# Minibinder substitutions against a Rikenellaceae tRNA methyltransferase

An arginine on one of the target's helices stands out at this binding site, a long, charged side chain among alanines and serines. The site also takes in a histidine on the same stretch and a separate, largely hydrophobic helical face. The target is tRNA (guanosine(18)-2'-O)-methyltransferase from Rikenellaceae, possibly a single domain of it, and the binder is a helical miniprotein of 92 residues.

Target sequence: MENTANKIEYLREFMLPERFERLASRVVNRTRYMALCLEDIFYPHNASAVIRSAEAFGIQQIHAVQSLCKFQPSQNIVRGTDQWIDLQRWDDTQTLVNHLRADGYRIVVTSPREGGATPSDFDIEAGKFALFLGTEKTGISDWLMNEADSHIHIPMVGFAESLNISVSAAIATNILTERIRANSSIDWRLTSREQEKLLFDWLCCSIRDVEKILRRI

Starting binder: SDEEEAAFEAAYKSLYDAATADQRKELEAAKKIIDGSSQSGDFKKEFVEMSSQFKAGMKLVGSSQSKKNLVLAAVIAFVDPADYAQELDDAQ

Computed backbone of the complex, before any changes:
């Protein structure tokens, strides 16, 4: 742990100062207060779009359940974006939910019905939470719908009962993260130690032959 | 059909006009891929639907930054499926 800061200072010499500064400025905006969870997303382009939007909005933690189908984002997009996020794959929803609850996360699902909160009025102050988006084919599983602690729906004025999954993710994540970051009572940032570890990981992903370079120290 | 093509061009223009200069470069590259793709028809139908949904979502956000974030998401929703369509074409 003591060596992480020294390793960062050493590794920064192997990239342009402007690139290092971009990584350092981005790491301070990451959050684990909201996690994004994808239950059996079927189409690769939807999977890729959700990951890219989540990364762009500073979501650090993404979970993909692959119980009905493989989580297969486009290789070109995943290869570029997965360097900056924590993406984990799970064989079933119950195992992921148990993991998240053990880590203190509230379980929140998207729903097409009006019975829950909206992204604008969801109680973000009640603690960190994981937002689940369901498969394009049938939505959130019945088990998860009944197991969740809360439900969110995106209010619609037209005839559509549901949104495309990448649109739903973008709207909900955008509104919720803006509210989270604006709330002075919410400690949404990573700790200094977490930011250091993440920046180190990002440097290791960004520098060619980094293992050989690190052996010198 | 001519109606489907006109709807797509309108949705594309709306996104293009809202996009930044860098985003427009990505959109132009992706549009060339789609115009030449065997996936073109399915792509265009899907994008028109998503564009309508993004417009509805835009009414739900208030800040300038939130609106810029939704434009970014819409650009991604155009570019990523276009790249996927290219992958499918290359695989055939």

The structures, and every gain, loss or neutral effect described here, are computational estimates rather than measurements.

At the start, binder helix 3 lies along target L163, N164 and V167. Helix 4 runs from target N174 and E178, past A49 and the arginine, R52, to P44 and H45. Each trial alters the baseline, meaning the best binder so far, and is compared with it.

## 1. F54→W

The substitution under test is F54→W, and the result is a predicted looser binder than the baseline. On helix 3, the phenylalanine rests against target V167, which tryptophan only grazes. The pose shifts: binder E46 and M50 lose their contacts with target N164, although the backbone of binder G62 gains a hydrogen bond to target E178. The larger ring probably fits poorly here, and F54 stays.

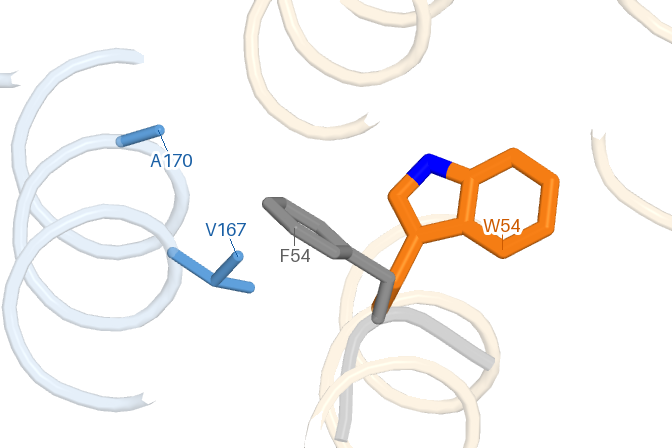
F54→W beside target V167 and A170, with the old side chain in gray, the new one in orange and target residues in blue. In every panel, a dashed line is a polar contact in that particular model; the discussion ignores those that don't recur across predictions.

## 2. I76→V

Predicted binding by the I76→V variant trails far behind that of the baseline. Both side chains reach from helix 4 to target A49 and R52, but binder D80 stops packing against that arginine. Valine is one carbon smaller and may fill the space less snugly, though the contacts hardly account for so large a drop. I76 is kept.

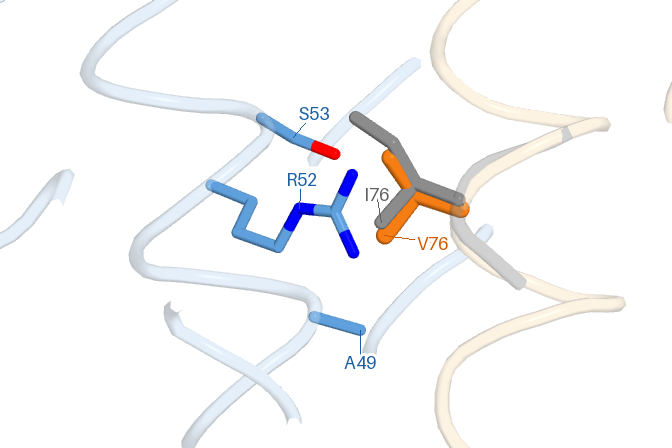
I76→V with target A49, R52 and S53.

## 3. L70→V

Set against the baseline, L70→V underperforms in predicted binding. This helix 4 leucine lies against target I171 and N174, whereas valine loses the first and only brushes the second. The shorter side chain apparently cannot span the gap, and a new contact between binder E87 and target N76 does not compensate. L70 remains.

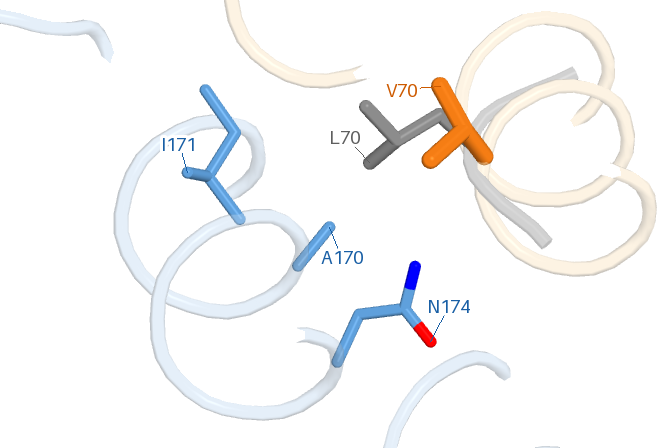
L70→V facing target A170, I171 and N174.

## 4. M50→Y + F54→I

It seems that M50→Y + F54→I, placed in the baseline, is strongly unfavorable to predicted binding. Both helix 3 positions keep their packing partners, and the tyrosine adds a hydrogen bond to target N164. Binder E46, however, loses its own bond to that asparagine, and binder D80 and P81 lose packing on target R52 and H45, respectively. The pair may disturb how helix 4 sits, but neither substitution can be blamed alone. Both are dropped.

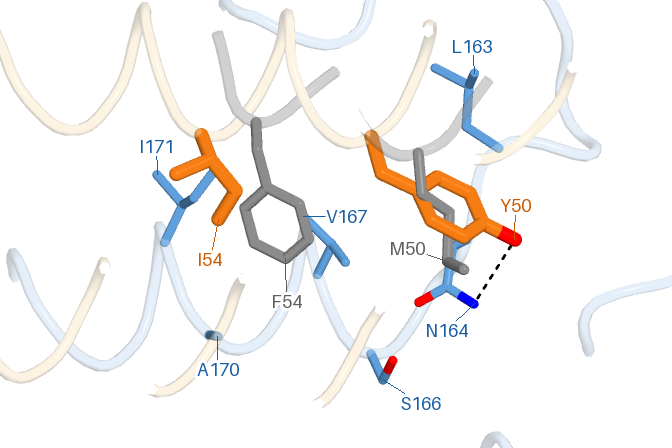
M50→Y + F54→I among target L163, N164, S166, V167, A170 and I171.

## 5. D80→S

If the binder is given D80→S, it is expected to bind the target better. The helix 4 aspartate forms a salt bridge with target R52, hydrogen-bonds to the backbone of target A49 and touches target I77. Serine gives these up and sits against target H45, which also gains packing and a hydrogen bond from binder E46 while losing binder Y84.

Burying a carboxylate means stripping away its water, so a small, neutral side chain may suit this spot better even without the salt bridge. D80→S enters the baseline.

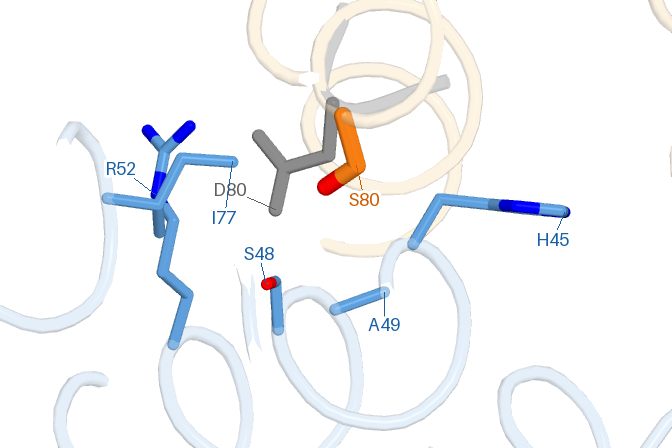
D80→S with target H45, S48, A49, R52 and I77.

## 6. S66→G + L70→R

Here S66→G + L70→R is evaluated, and the modelled binder is much looser than the baseline. Early in helix 4, glycine keeps the backbone hydrogen bond to target N174 but has no hydroxyl for target E178. Arginine gives up the leucine's packing on target A170 and I171. A charge facing that nonpolar patch and a flexible glycine in a helix are both plausible costs, which this trial cannot separate. Neither is retained.

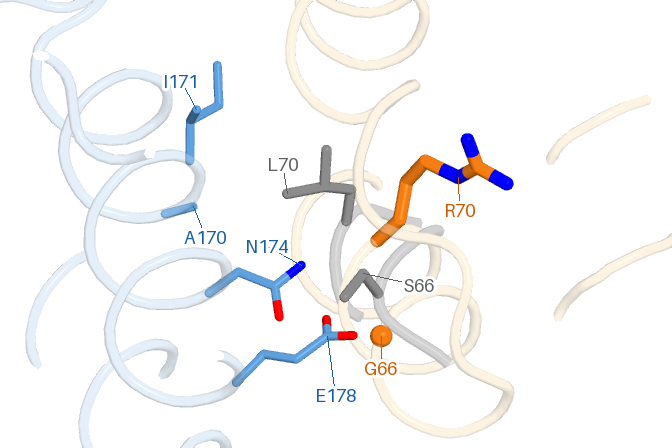
S66→G + L70→R near target A170, I171, N174 and E178.

## 7. F54→V

Computed binding by the F54→V variant falls short of the baseline's. Valine still touches target V167, and binder residues 60, 62 and 63 gain contacts, but binder E46 leaves target H45 and binder Q53 loses its hydrogen bond to the backbone of target N164. With larger and smaller replacements both faring worse, phenylalanine seems well sized to seat helix 3, and it stays.

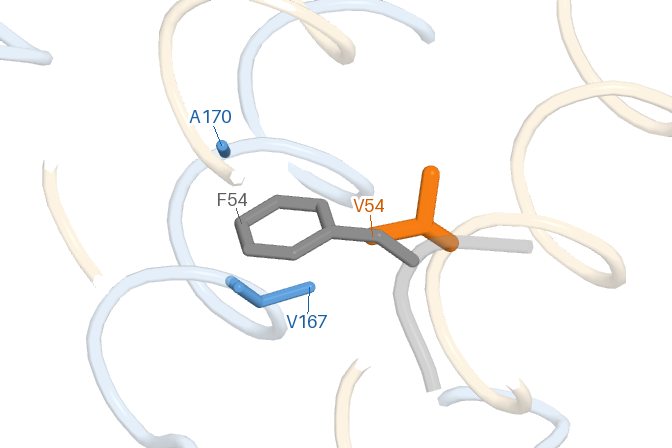
F54→V next to target V167 and A170.

## 8. V61→A

In predicted standing, V61→A roughly matches the baseline. The valine, in the loop between helices 3 and 4, leans on target I175, while alanine has no lasting contact. Other contacts rearrange, with binder S66 trading a hydrogen bond to target E178 for one to target N174. The loop contact appears dispensable, or offset by these shifts. The baseline keeps V61.

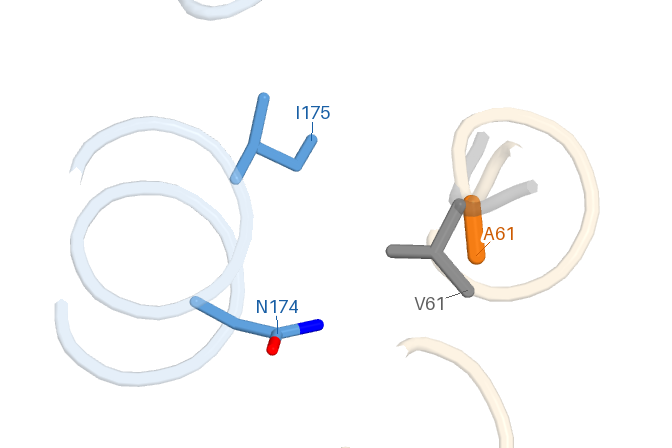
V61→A with target N174 and I175.

## 9. E46→D

Placed in the baseline, E46→D seems inconsequential for predicted binding. The helix 3 glutamate lies against target H45 and hydrogen-bonds to it, whereas the shorter aspartate holds no stable contact. This suggests that the bond adds little, perhaps because water serves both partners about as well. E46 is left in place.

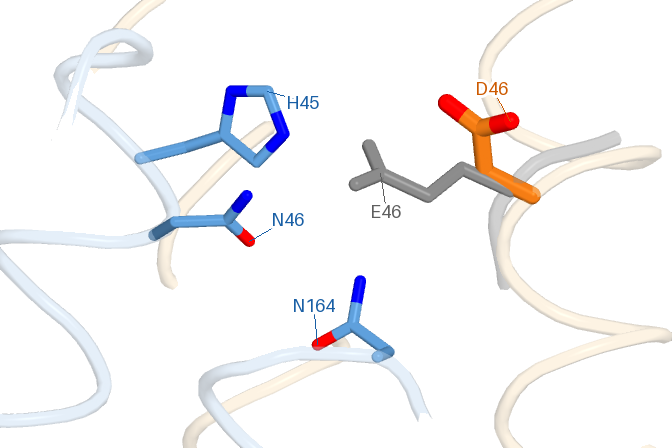
E46→D near target H45, N46 and N164.

## 10. D90→T

Given D90→T, the binder is expected to bind the target about as well as before. Position 90 lies near the end of helix 4, where neither aspartate nor threonine engages the target consistently. Its charge therefore seems to matter little, and the substitution is not carried forward.

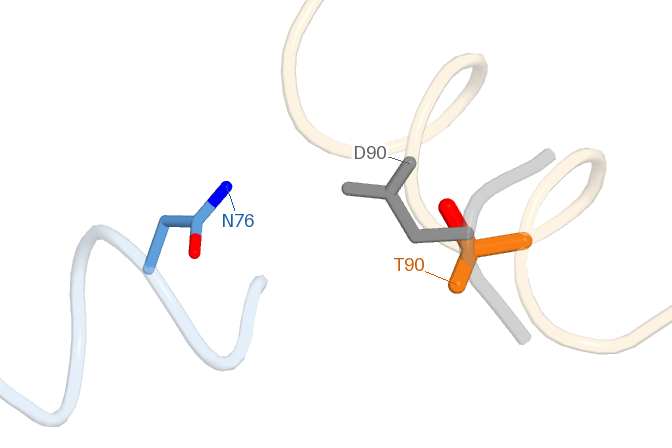
D90→T with target N76.

## 11. V79→T

The substitution evaluated is V79→T, and it yields a predicted tighter binder than the baseline. On helix 4, valine only skims target R52. Threonine has nearly the same shape, but its hydroxyl forms a hydrogen bond with the arginine, and neighboring binder S80 gains one too. Two small, neutral acceptors probably satisfy the guanidinium group without crowding it. V79→T joins D80→S in the baseline.

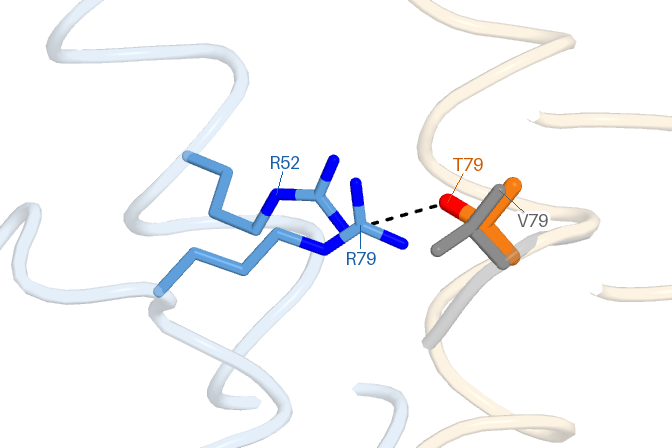
V79→T beside target R52 and R79.

## 12. Y84→D

Modelled binding by the Y84→D variant lags behind that of the baseline. The helix 4 tyrosine covers target P44 and I77. Aspartate keeps the proline contact and adds packing and a hydrogen bond to the backbone at target H45, but loses the isoleucine. The salt bridge from binder E26 to target R79 also disappears. A broad ring likely suits this nonpolar surface better than a short acid, and Y84 stays.

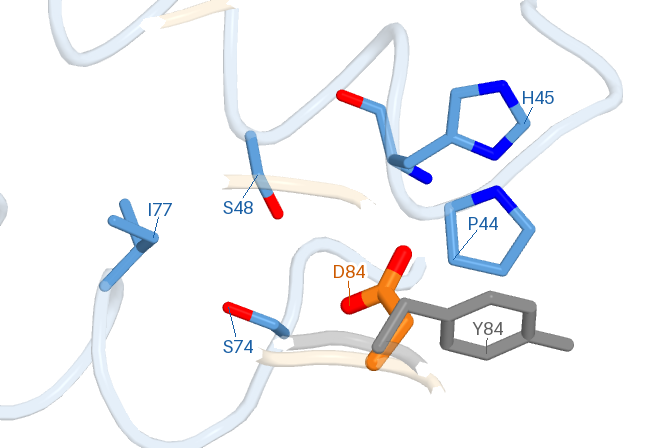
Y84→D among target P44, H45, S48, S74 and I77.

## 13. E26→D

Compared with the baseline, E26→D is predicted to underperform. Glutamate reaches from helix 2 to form a salt bridge with target R79, while aspartate, equally charged but one methylene shorter, finds no regular partner. Binder S80 also loses its hydrogen bond to target R52, and bonds gained elsewhere do not make up the difference. Reach appears to matter here, and E26 is kept.

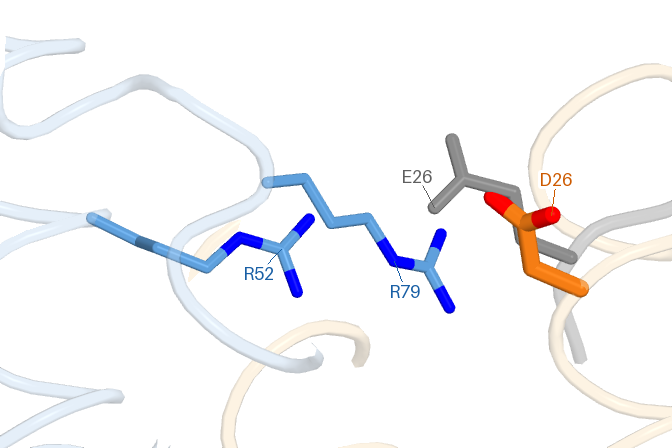
E26→D with target R52 and R79.

## 14. M50→Q

It appears that M50→Q, introduced into the baseline, is unfavorable to computed binding. Glutamine sits against target N164 and V167 just as methionine does, so the contacts do not explain the result. One possibility is that a polar amide is less suited to burial beside the valine. The baseline is unchanged.

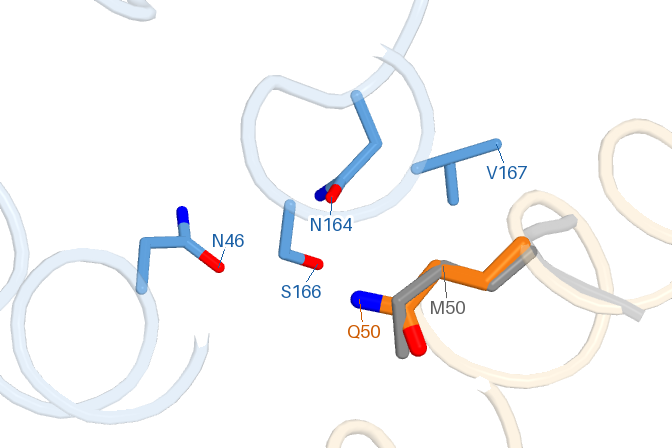
M50→Q with target N46, N164, S166 and V167.

## 15. S80→L

If the binder receives S80→L, it is predicted to bind the target far worse. Leucine touches target H45 and I77 but cannot hydrogen-bond to target R52. Binder T79 loses its bond to that arginine as well, and binder Y84 comes away from target P44. The added bulk seems to disrupt the polar arrangement around it. S80 remains.

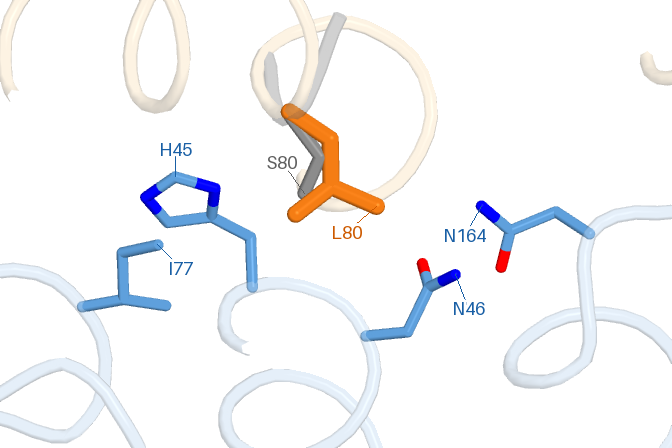
S80→L, with the old binder laid onto the new pose, near target H45, N46, I77 and N164.

## 16. N69→I

Under evaluation is N69→I, which gives a much looser binder than the baseline in the prediction. The helix 4 asparagine nestles against target F57 and N174 and hydrogen-bonds to the latter. With isoleucine the binder adopts a different pose, in which the new side chain meets target A170, I171, N174 and I175. The amide may help fix the binder's position in a way that nonpolar packing cannot. N69 is retained.

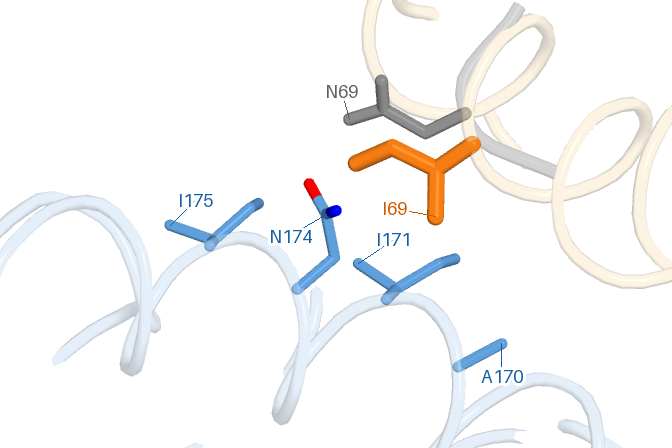
N69→I, with the old binder laid onto the new pose, beside target A170, I171, N174 and I175.

## 17. M50→I + P81→A

Predicted binding by the M50→I + P81→A variant surpasses that of the baseline. Isoleucine keeps the contacts with target N164 and V167, while alanine touches target H45 more lightly than proline does. Binder F54 now reaches target A170, and binder Y84 reaches target H45.

Isoleucine is hydrophobic and less flexible than methionine, and replacing a proline may let helix 4 form more regularly. Either or both could be responsible, and the two are carried forward together.

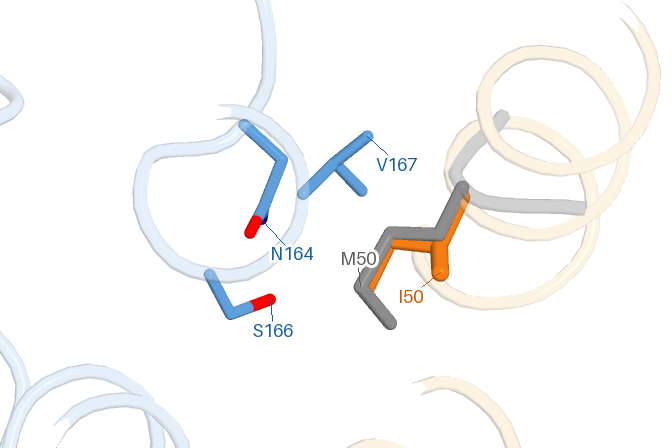
M50→I with target N164, S166 and V167.

## 18. Q53→F + S80→M

The pair Q53→F + S80→M ranks below the baseline in predicted binding. On helix 3, phenylalanine keeps target V167 and trades target L163 for M156, but loses the glutamine's hydrogen bond to the backbone of target N164. Methionine spreads over target H45, S48, A49, R52 and I77, yet binder positions 79 and 80 both lose their bonds to the arginine. Extra packing apparently fails to repay the lost hydrogen bonds, although each substitution's share is unknown. Neither is kept.

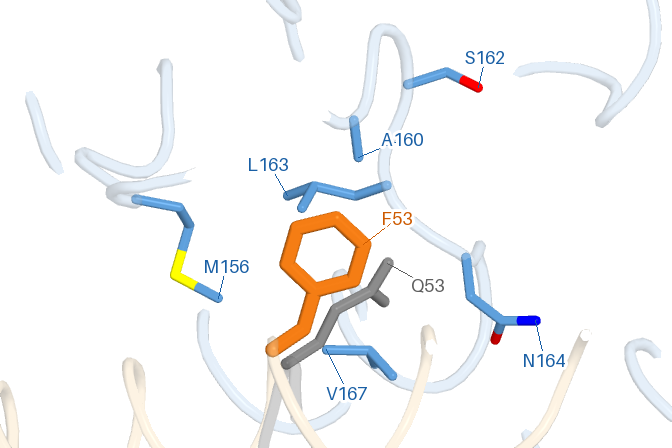
Q53→F among target M156, A160, S162, L163, N164 and V167.

## What this target wants from a binder

The best design carries M50→I + V79→T + D80→S + P81→A. It is predicted to bind far better than the starting binder, and its interface is modelled with confidence.

Final binder: SDEEEAAFEAAYKSLYDAATADQRKELEAAKKIIDGSSQSGDFKKEFVEISSQFKAGMKLVGSSQSKKNLVLAAVIAFTSAADYAQELDDAQ

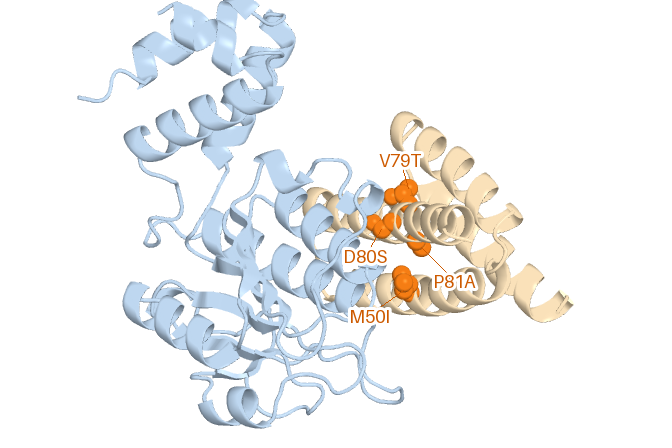
The whole final complex, with the target in pale blue, the binder in pale orange and the side chains that differ from the start as orange spheres.

Around target R52, the predictions favor small hydroxyl side chains at binder positions 79 and 80, with isoleucine at 76. Elsewhere on helix 4 they favor asparagine at 69 to bond with target N174, leucine at 70 to reach target I171, and tyrosine at 84 to cover target P44, H45 and I77. On helix 2, position 26 does better with glutamate, which is long enough to meet target R79.

Against target V167, the favored helix 3 has a nonpolar side chain at 50, phenylalanine at 54 and a hydrogen-bonding glutamine at 53. The support for binder I50, Q53 and A81 comes only from paired substitutions. Binder positions 46, 61 and 90 tolerate the replacements tried.

In the binder, the predictions argue against aspartate or bulk at 80, shorter side chains at 26, 70 and 76, glutamine at 50, resizing 54, isoleucine at 69 and aspartate at 84. Added contacts alone are a poor guide, especially when they come at the expense of the hydrogen bonds to target R52 or from binder N69.